# Fitting a nanobody to a methionine-rich site on an SCP2 domain

How do you grip a surface that is oily and flexible in one place and polar just beside it? This site, on an SCP2 domain-containing protein from a Chloroflexota bacterium, poses that problem. Its helices present methionine, phenylalanine and leucine alongside asparagine and glutamine, while a neighbouring strand carries charged side chains.

Target sequence: MASVADIFKALPSRFNAEKAGSFNASVLFDLSGDDGGQWHVVIANGQCDVGEGSIDNPTATIRMAASDYADMVSGKLNPMAAFMTGKVKVEGDLNTVMKFQQIFGM

Starting nanobody (VHH), 124 residues: QVQLQQSGGGLVQAGGSLRLSCAASGRTSSIVVQGWFRQAPGKEREFVGGIFRRGDFATYADSVRGRFTISRDDAKATVYLQMNSLKPEDTAVYYCATVLSSSGTLLLGGGPIWGQGTQVTVSS

In silico complex, binder last:
């Protein structure tokens, strides 16, 4: 099972610059439980930058269990199902989260 | 507040088709996601498929992908589930579900709003 750190380290390889276009945003992931932590993803100028830790004024914050996040990335947990059943909580701009899913194929 | 009214369902032979409807009323402008869950006897409720209001992005559980299609009529605030190539294991009570959001604040603490459920029975 890949760690959360490994998942975020690999996230740029899933970045679809065509779908991102001129989209600019920052997303903070606040992951709870074992293997949890804070990670941020910044999308700007057709590029994505991933880092550990918090950022100021993210466009959206995603809060969920680290284990659920790993399941989402591996395809075991449908992101829509997770959102609709409360496993994913979103603060800020939901449109940004939806676009993020399109850009990274999740 | 939003209320959901389901229609459709019934008995169909394996290989057949059914179309379920879920009409929303009330503050329908607050709807961000509409979707479908199902619950077979003795099993937990499971996700079938869902659609974001914006962008018309739909996603499905692996067990129904390619057989079920979600569509939406925004003017009627209604979501549809077209079920094709039905199998006996699709037998369940189907629930539509709707997630609401207010603009700018997405603390979704209450969970989805559920429809009343409709029985789908697929005979072999």
């Amino acid at each position: 099972m890949a760690s959360v750190a490994d998942i975020f380290k690999a996230l740029p390889s899933r970045f679809n610059a065509e779908k991102a276009g001129s989209f600019n945003a920052s997303v903070l992931f606040d992951l709870s439980g074992d293997d949890g932590g804070q990670w941020h993803v910044v999308i700007a100028n057709g590029q994505c930058d991933v880092g550990e830790g918090s950022i100021d004024n993210p466009t959206a914050t995603i809060r969920m269990a680290a284990s659920d996040y790993a399941d989402m990335v591996s395809g075991k947990l449908n992101p829509m199902a997770a959102f609709m059943t409360g496993k994913v909580k979103v603060e800020g701009d939901l449109n940004t989260v939806m676009k993020f899913q399109q850009i990274f194929g999740m | 507040q939003v209320q959901l009214q389901q229609s459709g369902g019934g008995l169909v032979q394996a290989g057949g088709s059914l179309r379920l409807s879920c009409a929303a009323s009330g503050r329908t402008s607050s709807i961000v996601v509409q979707g479908w869950f199902r619950q077979a006897p003795g099993k937990e409720r499971e996700f079938v498929g869902g659609i974001f209001r914006r962008g018309d992005f739909a996603t499905y559980a692996d067990s129904v992908r390619g057989r079920f299609t979600i569509s939406r009529d925004d003017a009627k605030a209604t979501v549809y589930l077209q079920m094709n190539s039905l199998k006996p294991e699709d037998t369940a009570v189907y629930y539509c579900a709707t997630v609401l959001s207010s603009s700018g604040t997405l603390l979704l603490g209450g969970g989805p709003i559920w429809g009343q459920g409709t029985q789908v029975t697929v005979s072999s």

All structures here are models, and every effect on binding is a computed estimate that no experiment has tested. Numbering runs sequentially along each chain and follows no antibody scheme. Each trial changes the nanobody and is compared with the current lead, initially the starting design.

## 1. What happens when leucine 106 changes to asparagine?

In the nanobody's CDR3 loop, Leu106 rests against target Val90 and Leu94.

Prediction: The modelled interaction gets stronger, and this design becomes the current lead. Asn106 only grazes target Phe83 and Val90, so its contacts do not explain the gain. A polar side chain may simply suit a partly exposed position.

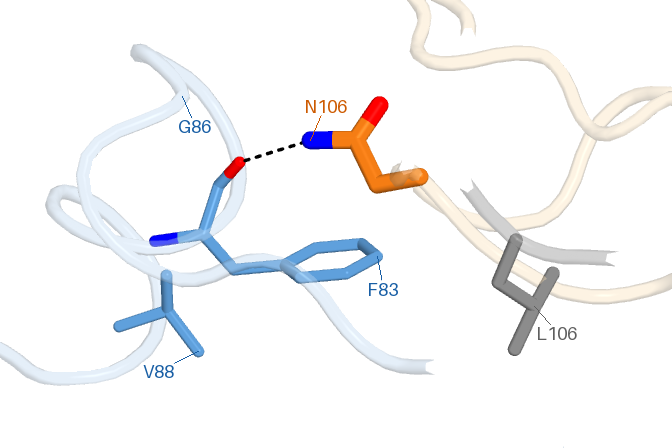
Leucine 106 to asparagine near target Phe83, Gly86 and Val88, with the old binder overlaid on the new pose (old side chain gray, new orange, target blue). Only one of the repeated predictions is pictured each time, with dashes for its possible hydrogen bonds; a bond that most other predictions lack is treated as absent in the text.

## 2. What does changing leucine 107 to isoleucine do?

This CDR3 leucine lies against Lys89 and Glu91 on the target's strand.

Prediction: The change is predicted to be neutral and is not kept. Ile107 brushes target Val90 and Glu91, and nanobody Val32 loses touch with target Leu94. Close packing at 107 seems to matter little.

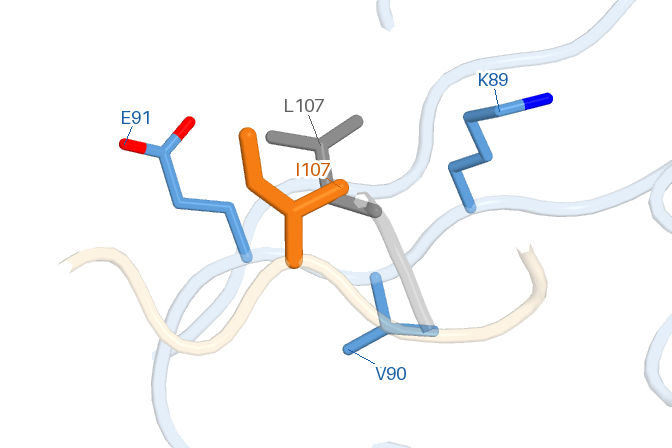
Leucine 107 to isoleucine beside target Lys89, Val90 and Glu91.

## 3. How does phenylalanine 52 to tyrosine fare?

Phe52, in CDR2, sits against the target's Met80 and Met98.

Prediction: Tyrosine is predicted to improve binding and joins the current lead. It keeps both methionine contacts, reaches target Leu94 and Gln101, and hydrogen-bonds to that glutamine. A ring with a polar tip probably suits this boundary between oily and polar surface.

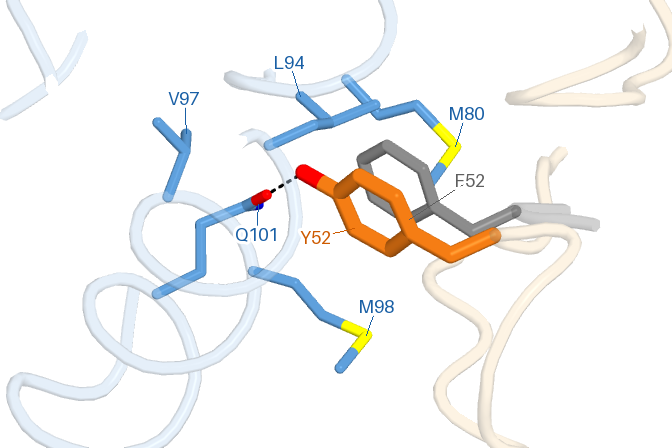
Phenylalanine 52 to tyrosine among target Met80, Leu94, Met98 and Gln101.

## 4. What about tyrosine 52 to methionine?

Tyr52 spans target Met80, Leu94 and Met98 and hydrogen-bonds to Gln101.

Prediction: The modelled interaction weakens, so tyrosine stays. Met52 touches target Leu94, Asn95 and Met98 but gives up Met80 and Gln101, although nanobody Phe57 now reaches Met80. A flexible chain apparently cannot replace the ring and its hydroxyl.

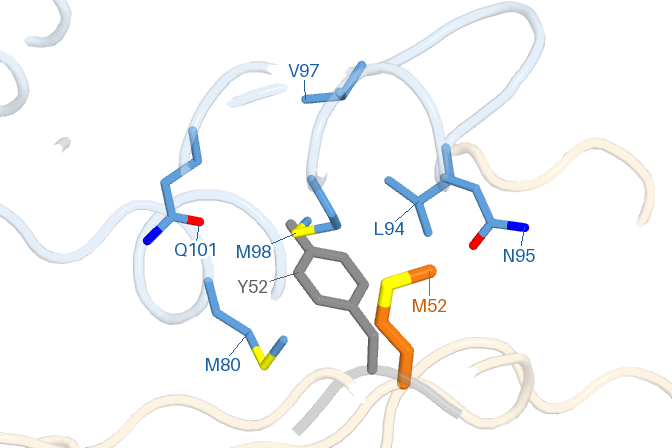
Tyrosine 52 to methionine near target Met80, Leu94, Asn95, Met98 and Gln101.

## 5. What follows from phenylalanine 57 to leucine plus leucine 108 to aspartate?

Phe57 in CDR2 covers target Met98, Gln101 and Gln102. Leu108 in CDR3 contacts target Phe83 and Leu94, and its backbone hydrogen-bonds to that of Val90.

Prediction: The pair is predicted to impair binding and is dropped. Leu57 only skims the helices, while Asp108 trades its nonpolar partners and backbone bond for contact with target Lys89. Either loss could be responsible.

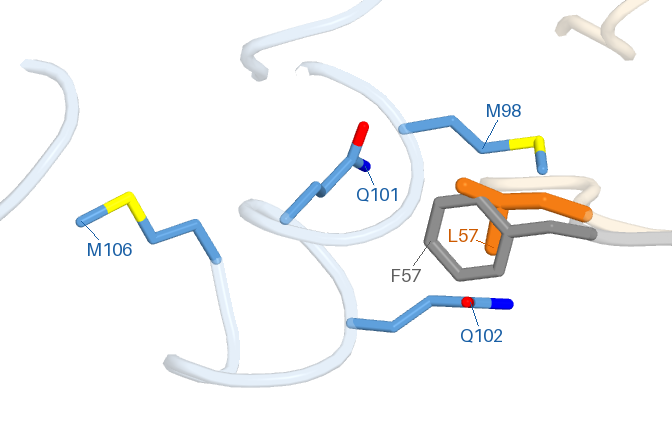
Phenylalanine 57 to leucine beside target Met98, Gln101 and Gln102.

## 6. What is the effect of leucine 108 to tyrosine?

Leu108 combines side-chain contact at target Phe83 and Leu94 with a backbone bond to Val90.

Prediction: Modelled binding is about the same, and leucine remains. Tyr108 preserves these interactions and also leans on Val90. There seems to be room for a ring, but no clear reward.

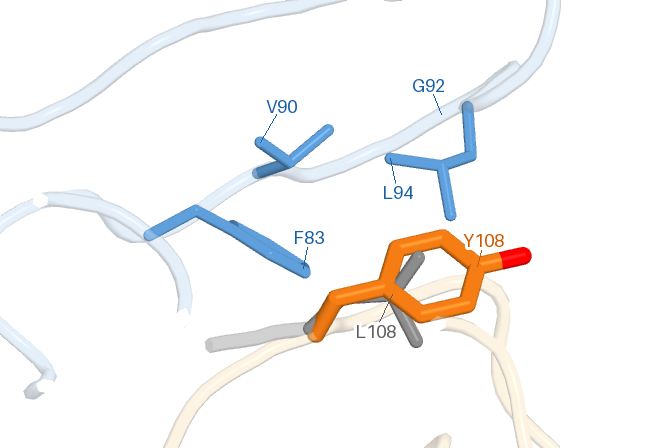
Leucine 108 to tyrosine among target Phe83, Val90 and Leu94.

## 7. How do phenylalanine 57 to tyrosine and valine 99 to tryptophan fare together?

Phe57 lies over target Met98, Gln101 and Gln102, while Val99 in CDR3 meets target Phe83 and Met84.

Prediction: The modelled interaction gets much weaker, and neither change is kept. Tyr57 has no lasting contact with the target. Trp99 retains valine's partners, and nanobody Phe47 picks up target Met84. The bulky tryptophan may shift the fit, but the two effects cannot be separated.

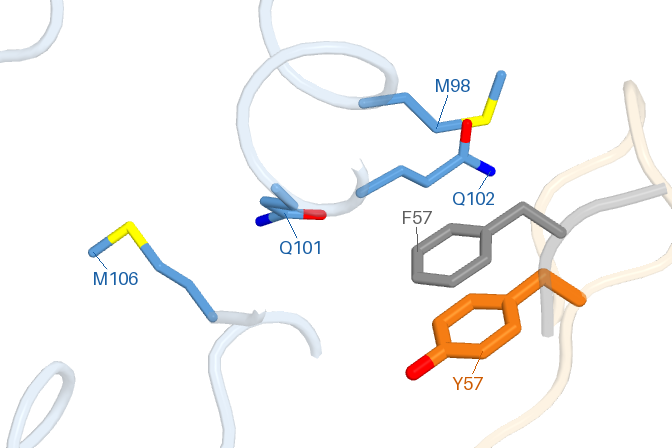
Phenylalanine 57 to tyrosine near target Met98, Gln101 and Gln102.

## 8. What comes of phenylalanine 57 to tryptophan with glycine 111 to arginine?

Phe57 contacts target Met98, Gln101 and Gln102. Gly111, in CDR3, just reaches target Met84.

Prediction: Together they are predicted to be beneficial, giving a new current lead. Trp57 keeps the glutamines but loses Met98, and Arg111 still only grazes Met84. A backbone hydrogen bond appears between nanobody Gly110 and target Phe83. Replacing a flexible glycine could steady the loop, though neither change is tested alone.

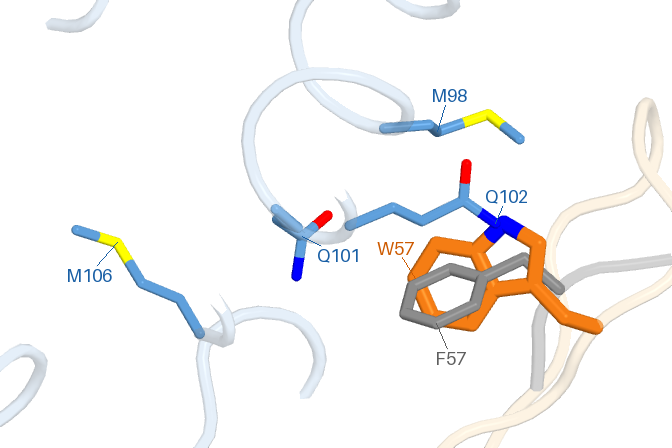
Phenylalanine 57 to tryptophan near target Met98, Gln101 and Gln102.

## 9. What happens with leucine 108 to lysine?

Leu108 still nestles against target Phe83 and Leu94, its backbone bonded to Val90.

Prediction: Lysine is predicted to be deleterious and is set aside. The backbone bond survives, but the side-chain packing goes. This suggests that the bond alone is not enough, and that a charged group sits poorly against this nonpolar patch.

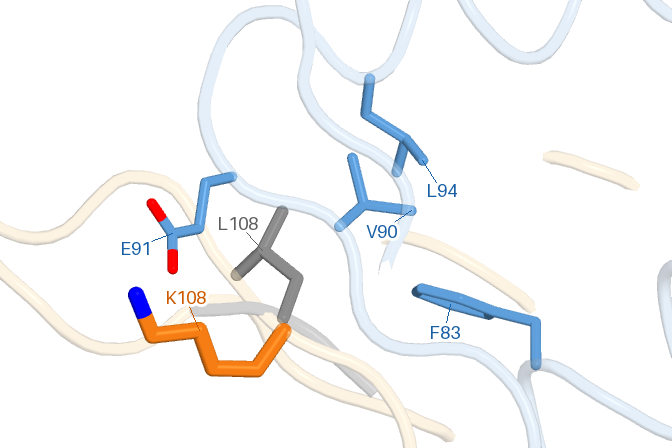
Leucine 108 to lysine near target Phe83, Val90, Glu91 and Leu94.

## 10. What about glutamine 34 to asparagine with tryptophan 57 to phenylalanine?

Gln34, in CDR1, lightly touches target Met84. Trp57 rests on target Gln101 and Gln102.

Prediction: The modelled interaction strengthens, and both changes enter the current lead. Phe57 regains target Met98, Asn34 brushes Met80 and Met84, and nanobody Val33 loses Met80. The credit cannot be divided, but the Gly110 backbone bond persists, so it evidently does not need Trp57.

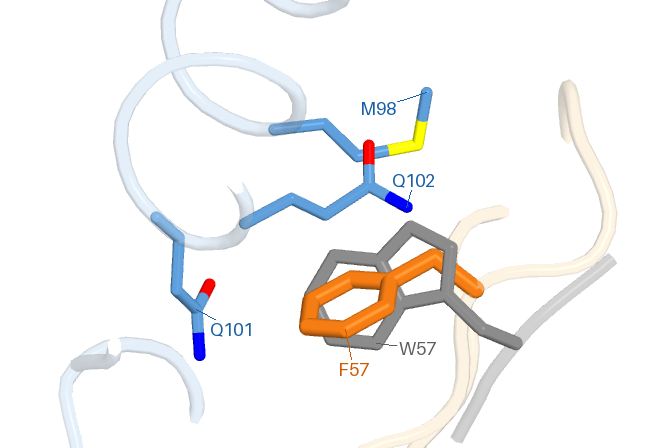
Tryptophan 57 to phenylalanine beside target Met98, Gln101 and Gln102.

## 11. What does asparagine 106 to glutamine do?

Nanobody Asn106 now hovers at the edge of target Val90, Glu91 and Gly92.

Prediction: No real difference in binding is expected, so asparagine stays. Gln106 makes the same faint contacts, consistent with a peripheral position that accepts either amide.

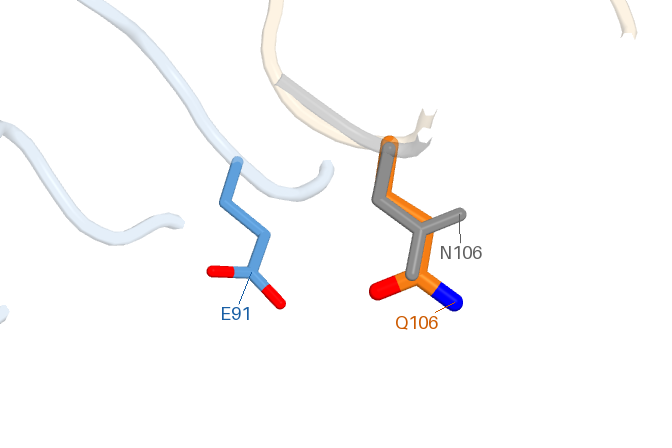
Asparagine 106 to glutamine near target Glu91.

## 12. How do threonine 59 to leucine and glycine 110 to aspartate fare together?

Thr59 in CDR2 hydrogen-bonds to target Asn78 and touches Met80. Gly110 in CDR3 makes the backbone bond to target Phe83.

Prediction: This pair is predicted to impair binding severely and is discarded. Leu59 keeps Met80 but loses the hydrogen bond, while nanobody Tyr60 bonds to Asn78 through its backbone and Val33 regains Met80. Asp110 meets target Lys89, and both it and nanobody Val32 lose their hold on Phe83. Either lost hydrogen bond might matter.

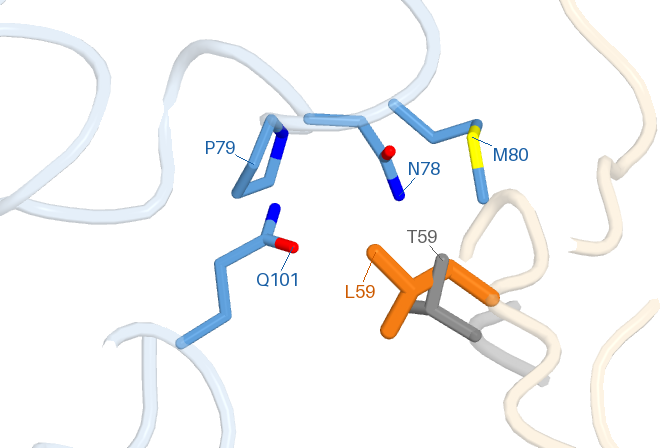
Threonine 59 to leucine near target Asn78, Pro79 and Met80.

## 13. What does threonine 59 to leucine do alone?

The starting point is again Thr59, bonded to target Asn78 and touching Met80.

Prediction: On its own the change is predicted to be neutral, and it is not adopted. Leu59 contacts Met80, and the same Tyr60 and Val33 contacts appear, perhaps compensating for threonine's bond. That points to Asp110 as the main problem in trial 12, probably because a side chain there disturbs the backbone's close approach to Phe83.

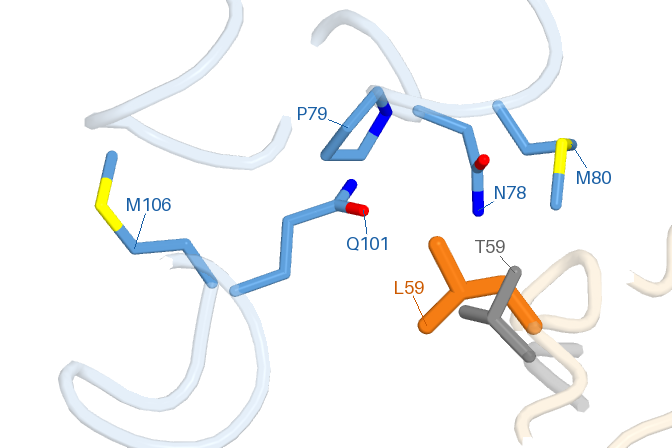
Threonine 59 to leucine beside target Asn78, Met80 and Gln101.

## 14. What is the effect of glycine 35 to phenylalanine?

Gly35, in CDR1, makes only glancing contact with target Met84.

Prediction: Modelled binding becomes far weaker, so glycine is retained. Phe35 reaches target Met80, Phe83 and Met84, and nanobody Tyr52, Pro112 and Trp114 gain contacts too. However, nanobody Val32, Val33 and Phe37 lose target Phe83, Met84 and Thr85, respectively. The ring probably takes space the helix needs, disrupting the fit despite the added contacts.

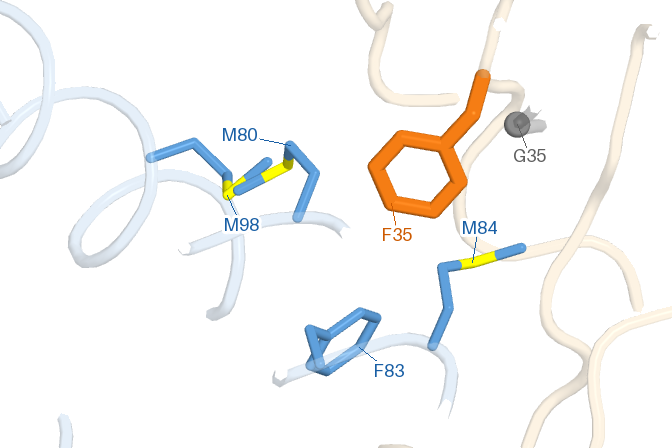
Glycine 35 to phenylalanine among target Met80, Phe83, Met84 and Met98.

## 15. What happens when glycine 109 changes to asparagine?

This CDR3 glycine passes lightly over target Phe83, Gly86, Val88 and Lys89.

Prediction: Asparagine is predicted to be deleterious and is not kept. It still skims the last three, but neither it nor nanobody Val32 contacts Phe83. The loop may rely on glycine's small size or backbone freedom here.

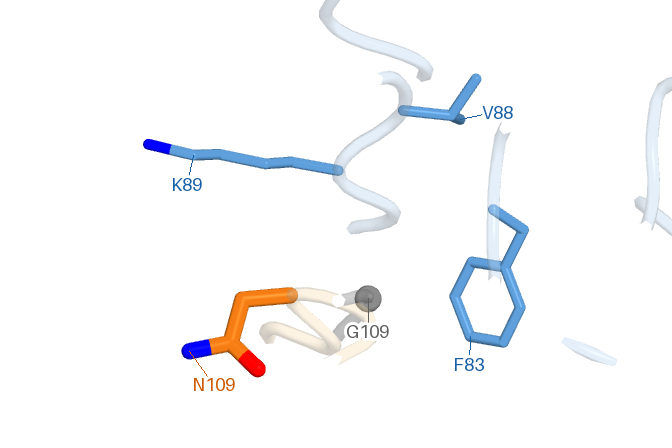
Glycine 109 to asparagine near target Phe83, Val88 and Lys89.

## 16. What follows from leucine 107 to isoleucine plus leucine 108 to methionine?

Leu107 lies on target Lys89 and Glu91. Leu108 touches target Phe83 and Leu94 and bonds to the Val90 backbone.

Prediction: The modelled interaction is essentially unchanged, and both leucines stay. The replacements reproduce all these contacts, and nanobody Val33 picks up target Met80. As with Tyr108, an uncharged side chain that keeps the packing seems sufficient.

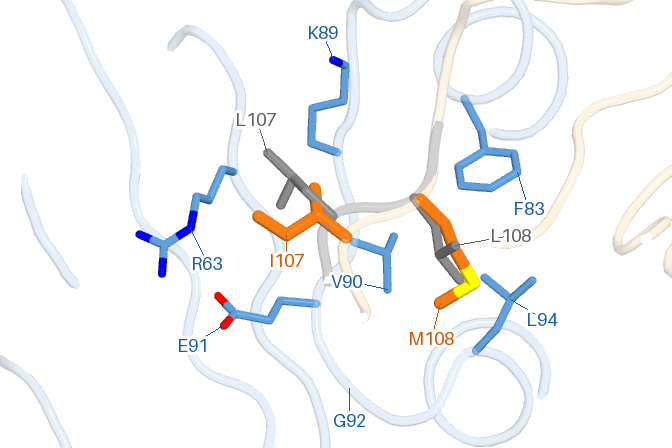
Leucine 107 to isoleucine and leucine 108 to methionine along target Phe83, Lys89, Val90, Glu91 and Leu94.

## 17. How does arginine 54 to histidine fare?

Arg54, in CDR2, leans against target Asn95.

Prediction: A neutral effect is predicted, leaving the current lead as it is. His54 leaves Asn95 and just reaches target Met98, while nanobody Val33 gains Met80. The arginine contact appears to contribute little.

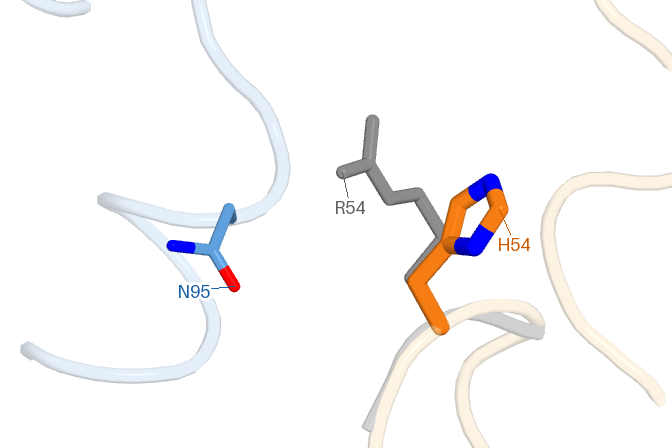
Arginine 54 to histidine near target Asn95.

## 18. What comes of glycine 35 to tryptophan with leucine 107 to threonine?

Gly35 sits just within reach of target Met84, and Leu107 contacts target Lys89 and Glu91.

Prediction: The pair is predicted to be strongly deleterious and is dropped. The complex cannot be modelled reliably, so no new contacts can be assigned. Trial 14 makes crowding by Trp35 the likelier cause, but Thr107 is not tested alone.

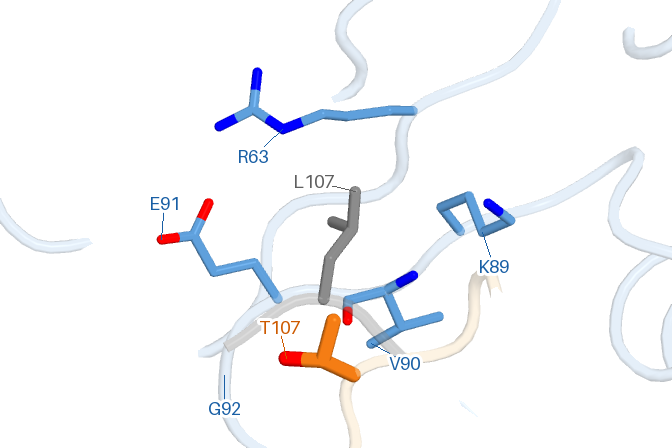
Leucine 107 to threonine near target Lys89, Val90 and Glu91, with the variant overlaid on the earlier design's pose.

## What this target wants from a binder

The best design comes from trial 10. It has a confidently modelled interface and is predicted to bind far better than the start. It carries glutamine 34 to asparagine, phenylalanine 52 to tyrosine, leucine 106 to asparagine and glycine 111 to arginine, with position 57 back at phenylalanine.

Final sequence: QVQLQQSGGGLVQAGGSLRLSCAASGRTSSIVVNGWFRQAPGKEREFVGGIYRRGDFATYADSVRGRFTISRDDAKATVYLQMNSLKPEDTAVYYCATVLSSSGTNLLGGRPIWGQGTQVTVSS

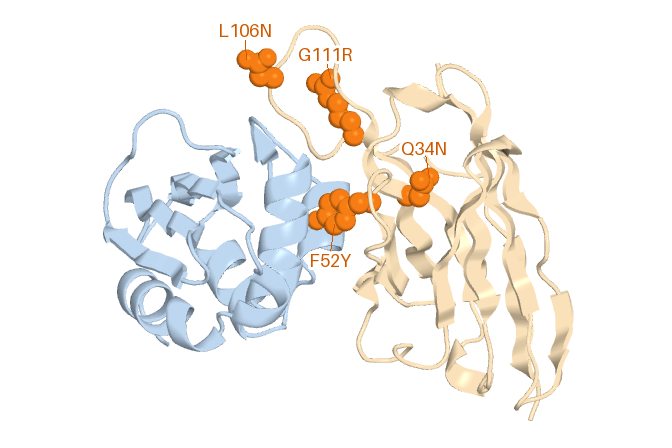
The whole final complex, with the target pale blue, the nanobody pale orange and side chains that differ from the start as orange spheres.

The predictions favor a nonpolar centre. Nanobody Val32, Val33 and Val99, with framework Phe37 and Phe47, cover the target surface around Met80, Phe83 and Met84. In CDR2 they favor tyrosine at 52, which pairs methionine packing with a hydrogen bond to target Gln101. Phenylalanine at 57 covers target Met98 and the glutamines, although its alternatives are tested only in pairs.

In CDR3, the models favor an uncharged, largely hydrophobic residue at 108 against target Phe83 and Leu94, with leucine, methionine and tyrosine all serving. They also favor backbone hydrogen bonds from 108 to target Val90 and from 110 to target Phe83, and an amide over leucine at 106. Positions 54, 59 and 107 tolerate histidine, leucine and isoleucine, respectively.

The predictions argue against charge at 108, large rings at 35, and replacing the glycines at 109 and 110, with tryptophan at 99 also suspect. Where the nanobody lies closest to this target, leaving room appears to matter as much as adding contact.